# Editing a nanobody against a Chitinophagaceae histidine kinase

The nanobody covers a patch of helices, strand and loops on a histidine kinase from Chitinophagaceae, a surface that mixes acidic, polar and aromatic side chains. The target sequence may represent just one domain of the protein.

Target: MINGPIVIIDDDKDDQEIYAEAIKAIGFTNDIHFFNGGKEALDYLNTTEEQPFILLSDINMPGMTGLELKKSIEDDPYLKAKGIPFVFISTNATKVSVRHAYALSVQGYFQKPDNMEEIKEMLQTLFSYWTRCKHINST

Starting nanobody: QWQLVESGGGLVQAGGSLRLSCTASGFAISDFGMGWYRQTAGNEREWVAFILRDGGARYADSVKGRFTISRDNAKNTVYLQMNSLKPEDTAVYYCAALKDGPYPLSWGQGTPVTVSS

Every structure and outcome here is a computed prediction rather than a laboratory measurement. Residues are numbered sequentially along each chain, without an antibody numbering scheme. Each round edits the incumbent, the best design so far, and is judged against it. All edits are to the nanobody, whose binding loops are called CDRs.

## Round 1: F50→Q and G101→F

Q: What happens when F50→Q in CDR2 is paired with G101→F in CDR3?

A: The variant ranks far lower. In the starting binder, F50 rests against target T47 and G101 makes a backbone hydrogen bond to target E50. Afterwards no reliable binding pose emerges, and the two effects cannot be separated.

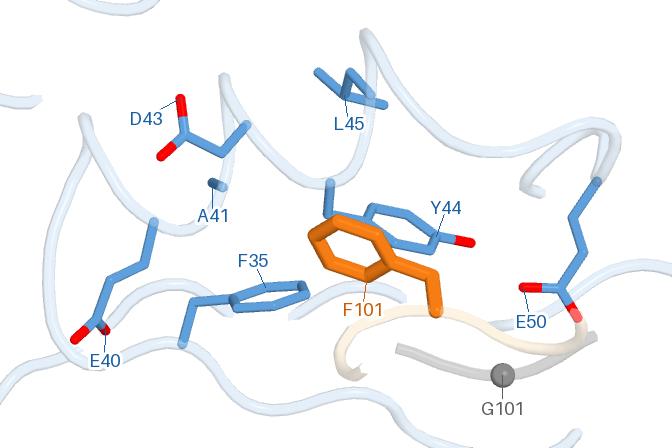
G101→F overlaid on the earlier pose, with the old residue gray, the new one orange and target residues, including F35, Y44 and E50, blue. Only one of the repeated predictions is pictured each time, with dashes for its possible hydrogen bonds; the text follows the consensus of the predictions, so the two can differ.

## Round 2: F50→H and R58→D

Q: How do F50→H and R58→D, both in CDR2, fare together?

A: They are expected to hurt greatly. The original side chains lie against target T47 and Y78 respectively, while the variant cannot be placed with confidence. Adding negative charge near an acidic surface may be costly, though neither edit is isolated.

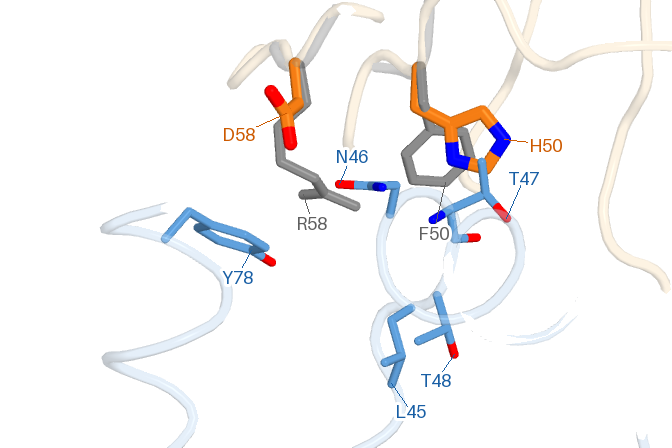
F50→H and R58→D superimposed on the earlier pose, with target N46, T47 and Y78.

## Round 3: R53→N

Q: What does R53→N, which removes a charge from CDR2, do?

A: It is predicted to be beneficial, and this variant becomes the incumbent. Asparagine gives up the salt bridge to target E49 but keeps the backbone hydrogen bond and nestles against that residue. Binder F50 gains contact with target T48, as does binder L52 with target Y78, and framework E44 no longer sits near the like-charged target E40. The benefit may come from these wider shifts.

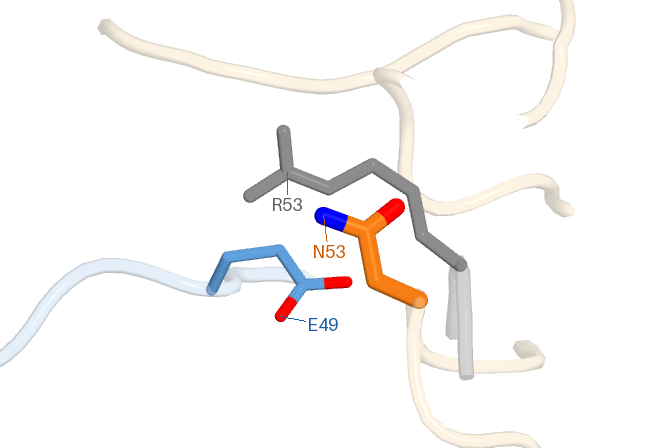
R53→N beside target E49.

## Round 4: L52→F

Q: How does a larger, aromatic side chain in CDR2, L52→F, compare?

A: It ranks higher and is carried forward. Both side chains touch target E49 and Y78, but a flat ring may cover them better. Elsewhere, binder Y103 gains a hydrogen bond to the backbone of target F34, and binder D100 settles against target E50. Binder F50, N53 and L98 lose their packing against target T48, E49 and T47 respectively.

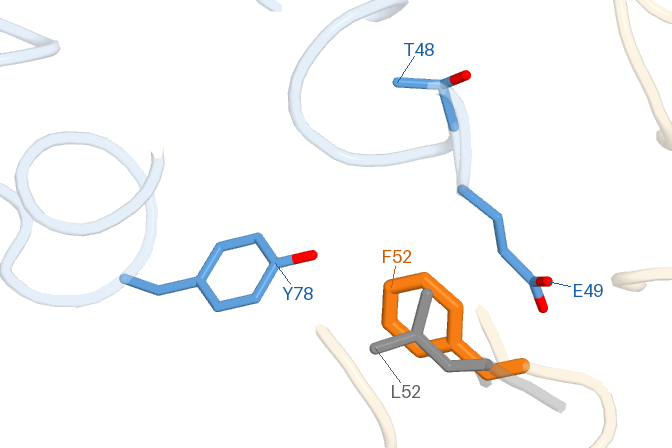
L52→F with target T48, E49 and Y78.

## Round 5: F50→Q and N53→R

Q: What if CDR2 takes F50→Q together with N53→R?

A: The pair is expected to enhance affinity, and both edits stay. Glutamine lies against target T47 as phenylalanine does, and adds a hydrogen bond to its backbone. Binder N53 by now only grazes target E49, whereas arginine brings close contact, a backbone hydrogen bond and a salt bridge. Binder F52 and L98 also close in on T47.

Neither edit earns the credit alone. Still, since glutamine is acceptable here, suspicion for round 1 shifts toward G101→F.

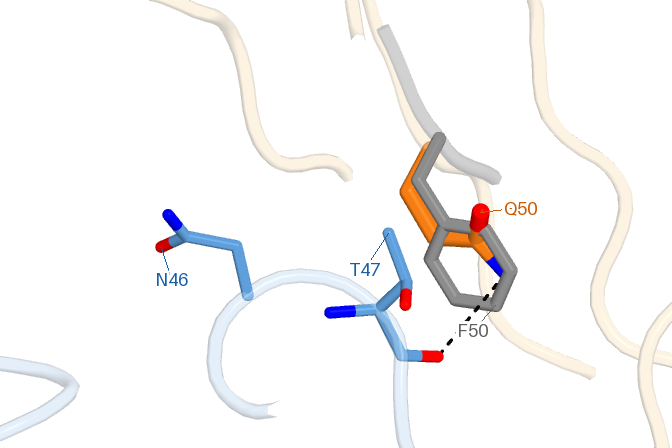
F50→Q next to target N46 and T47.

## Round 6: P102→E

Q: How does CDR3 respond to P102→E?

A: The result is a much poorer predicted binder. Proline sits against the rings of target H33 and F35, and with glutamate there is no dependable pose. A flexible, charged side chain probably substitutes badly for a compact ring that also restrains the loop.

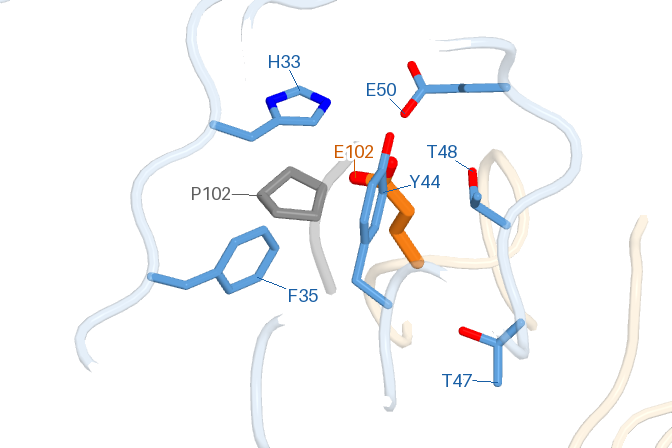
P102→E mapped onto the earlier pose, near target H33, F35 and E50.

## Round 7: F52→T

Q: What follows from the smaller, polar side chain of F52→T in CDR2?

A: Affinity is expected to fall sharply. Phenylalanine spans target T47, E49 and Y78, whereas the threonine variant finds no convincing placement. Threonine is plausibly too short to cover a surface that leucine and phenylalanine both reach.

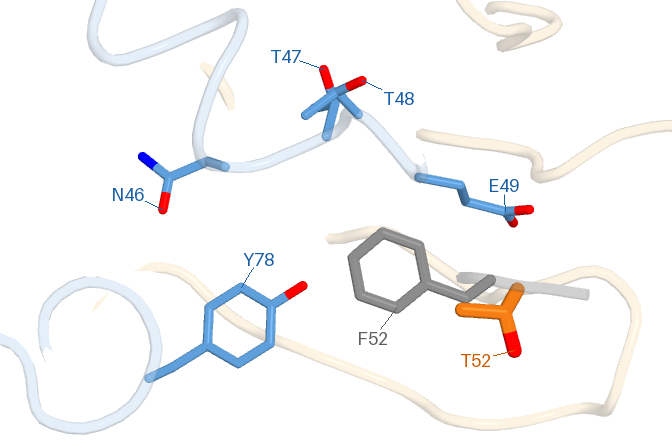
F52→T among target T47, E49 and Y78.

## Round 8: G101→L

Q: What is the effect of adding a side chain in CDR3 with G101→L?

A: It is predicted to be deleterious. Glycine's backbone hydrogen bond to target E50 disappears, and leucine merely brushes target Y44 and E50. Having no side chain may let the loop approach closely, which would also fit round 1.

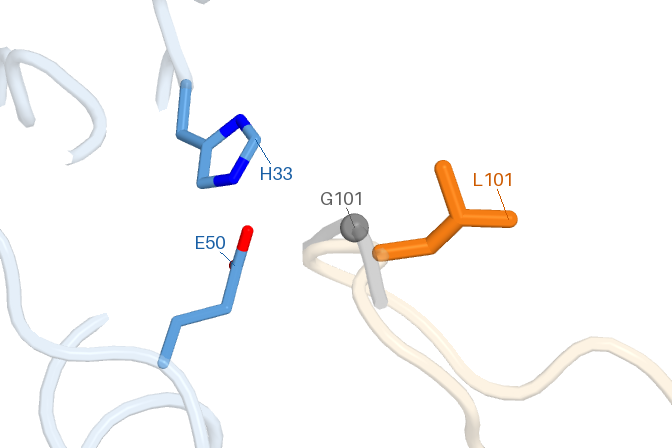
G101→L with target H33 and E50.

## Round 9: R53→S

Q: Where does R53→S in CDR2 rank?

A: It ranks about level, so the incumbent keeps arginine. Serine preserves the backbone hydrogen bond to target E49 and replaces the salt bridge and packing with further hydrogen bonding. Together with round 3, this suggests that positive charge is optional here.

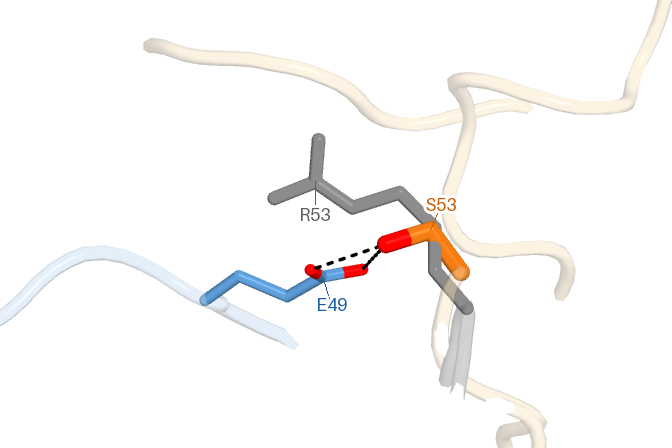
R53→S alongside target E49.

## Round 10: R58→V

Q: And what of R58→V, farther along CDR2?

A: This edit is expected to hurt badly. In the incumbent, arginine hydrogen-bonds to target N46, forms a salt bridge with D76 and leans on Y78. Valine leaves the pose uncertain, probably because it lacks the reach, charge and hydrogen-bond donors to engage these residues.

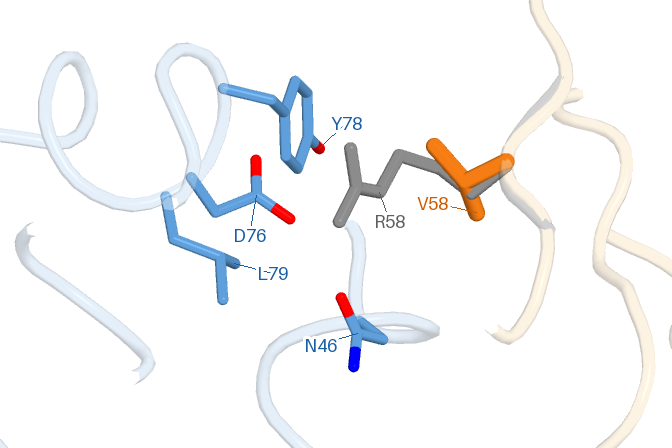
R58→V placed on the earlier pose, with target N46, D76 and Y78.

## Round 11: Q50→L

Q: How does the nonpolar replacement Q50→L in CDR2 perform?

A: It ranks far below the incumbent. Leucine still touches target T47 but cannot make glutamine's hydrogen bond to the backbone. Binder F52 and L98 also lose T47, and binder Y103 loses target F35, although binder D100 gains contact with target E50. The hydrogen bond may help seat the surrounding loops.

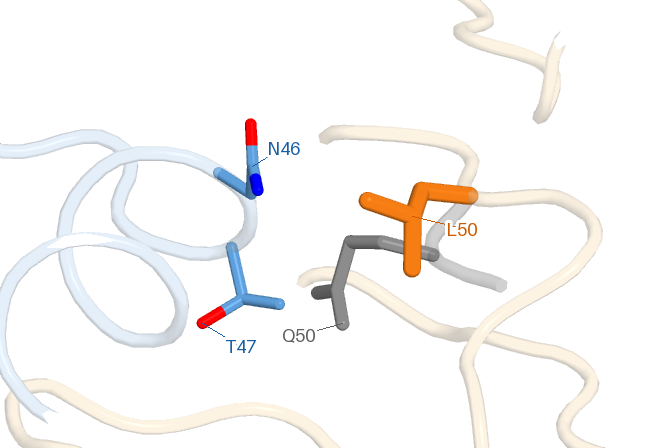
Q50→L beside target N46 and T47.

## Round 12: D100→S and P102→A

Q: What comes of combining D100→S and P102→A in CDR3?

A: The combination is expected to reduce affinity. Serine removes a like charge near target E50 but scarcely reaches that residue, while alanine keeps proline's contacts with target H33 and F35. The contacts do not readily explain the decline. Lost loop rigidity is possible, but either edit could be responsible.

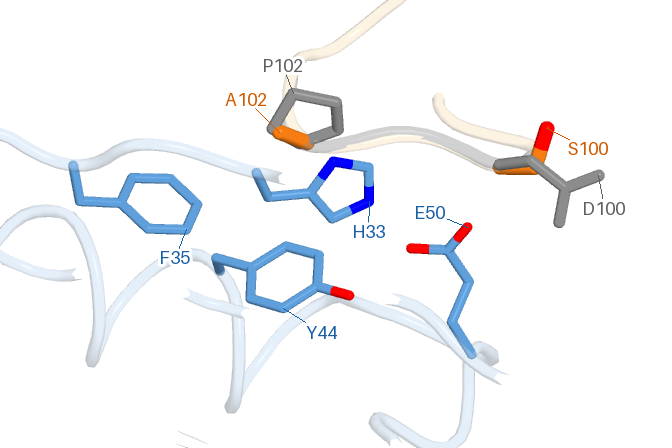
D100→S and P102→A with target H33, F35, Y44 and E50.

## Round 13: R58→F

Q: What does an aromatic ring do in CDR2 with R58→F?

A: It makes a far poorer predicted binder, with no trustworthy pose. A ring could in principle lie against target Y78, but it cannot reproduce arginine's polar links to target N46 and D76. As with valine, hydrophobic character seems insufficient.

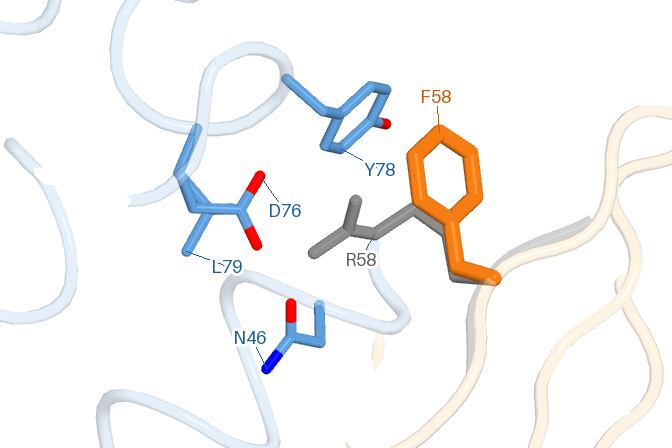
R58→F overlaid on the earlier pose, near target N46, D76 and Y78.

## Round 14: P102→Q

Q: How does an uncharged amide, P102→Q, fare in CDR3?

A: It is predicted to be strongly deleterious. Proline's fit against target H33 and F35 gives way to a complex that cannot be modelled confidently. Glutamate's charge is therefore unlikely to be the whole explanation for round 6.

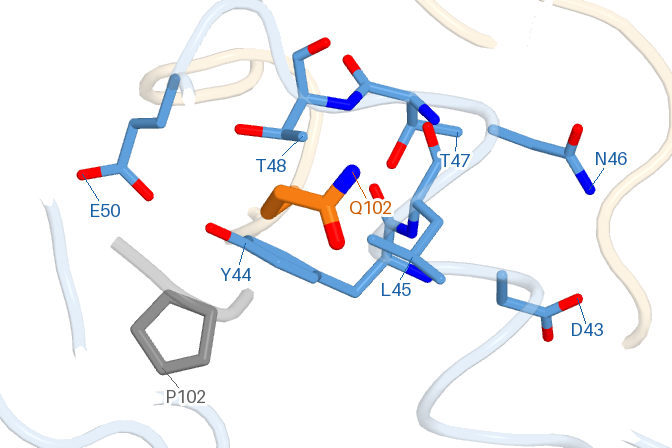
P102→Q superimposed on the earlier pose, with target Y44, T47 and E50.

## Round 15: L98→N

Q: What happens when L98→N puts an amide earlier in CDR3?

A: The edit is expected to help, and it joins the incumbent. Leucine simply rests on target T47, whereas asparagine hydrogen-bonds to its backbone. As with binder Q50, a well-placed amide appears to suit this stretch of target main chain.

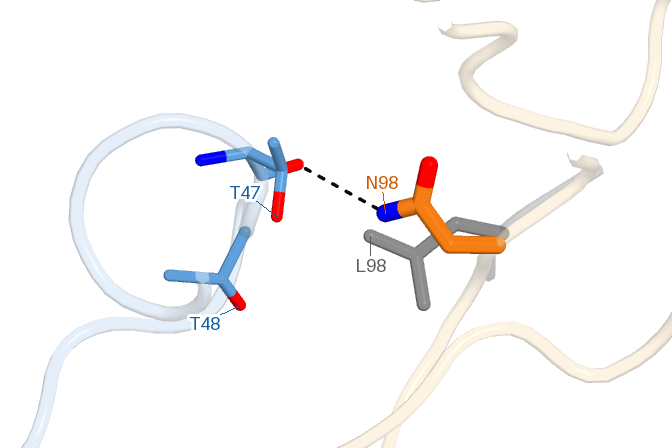
L98→N next to target T47 and T48.

## Round 16: P102→W

Q: How does the much larger ring system of P102→W in CDR3 compare?

A: It ranks much lower. Tryptophan retains proline's contact with target H33 but not with F35, and binder Y103 loses F35 as well. Binder D100 is no longer near the like charge of target E50, yet this does not compensate. The bulk probably displaces the loop.

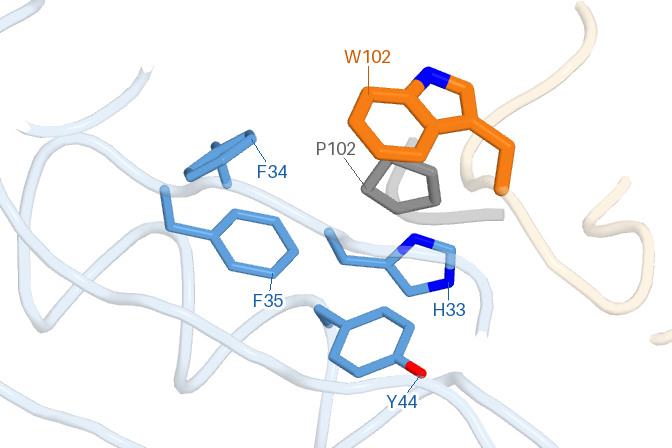
P102→W among target H33, F34, F35 and Y44.

## Round 17: Y103→F

Q: What does removing a hydroxyl from CDR3 through Y103→F do?

A: The edit is predicted to be neutral, and tyrosine stays. Either ring lies against target F35, so the hydroxyl seems to add little in this design.

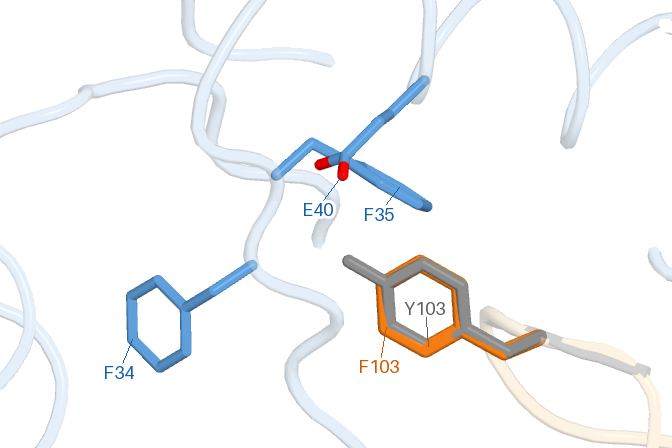
Y103→F with target F34, F35 and E40.

## What this target wants from a binder

The best design is the incumbent from round 15, which differs from the start by F50→Q, L52→F and L98→N. It ranks far higher than the starting nanobody, and its interface is predicted with confidence.

Final nanobody: QWQLVESGGGLVQAGGSLRLSCTASGFAISDFGMGWYRQTAGNEREWVAQIFRDGGARYADSVKGRFTISRDNAKNTVYLQMNSLKPEDTAVYYCAANKDGPYPLSWGQGTPVTVSS

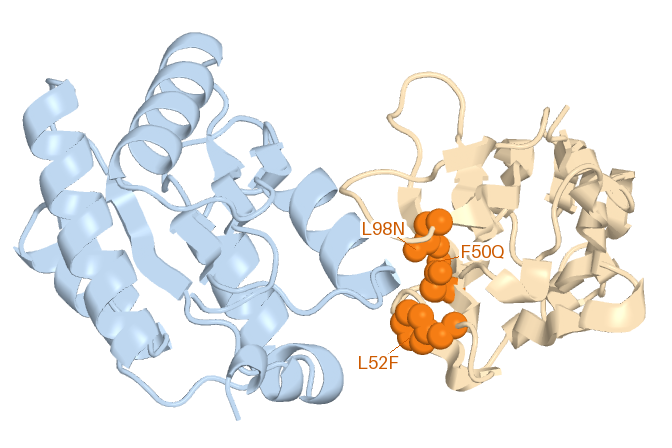
The whole final complex, with the target pale blue, the binder pale orange and side chains that differ from the start as orange spheres.

The predictions favor amides at binder positions 50 and 98 that hydrogen-bond to the backbone of target T47, and an aromatic ring at 52 that spans target T47, E49 and Y78. They favor arginine at 58, engaging target N46, D76 and Y78. In CDR3 they prefer glycine at 101 beside target E50, proline at 102 against target H33 and F35, and either tyrosine or phenylalanine at 103.

Binder position 53 is more permissive, with arginine, asparagine and serine each able to make a backbone hydrogen bond to target E49. Framework R45 contacts target K39, and framework W47 meets target N46 and T47, though neither is tested by an edit.

The predictions argue against leucine at binder position 50, threonine at 52, hydrophobic replacements at 58, bulk at 101, and long polar or oversized side chains at 102. Overall, they favor a binder that offers hydrogen bonds to the target's accessible backbone and keeps CDR3 compact against its aromatic strand.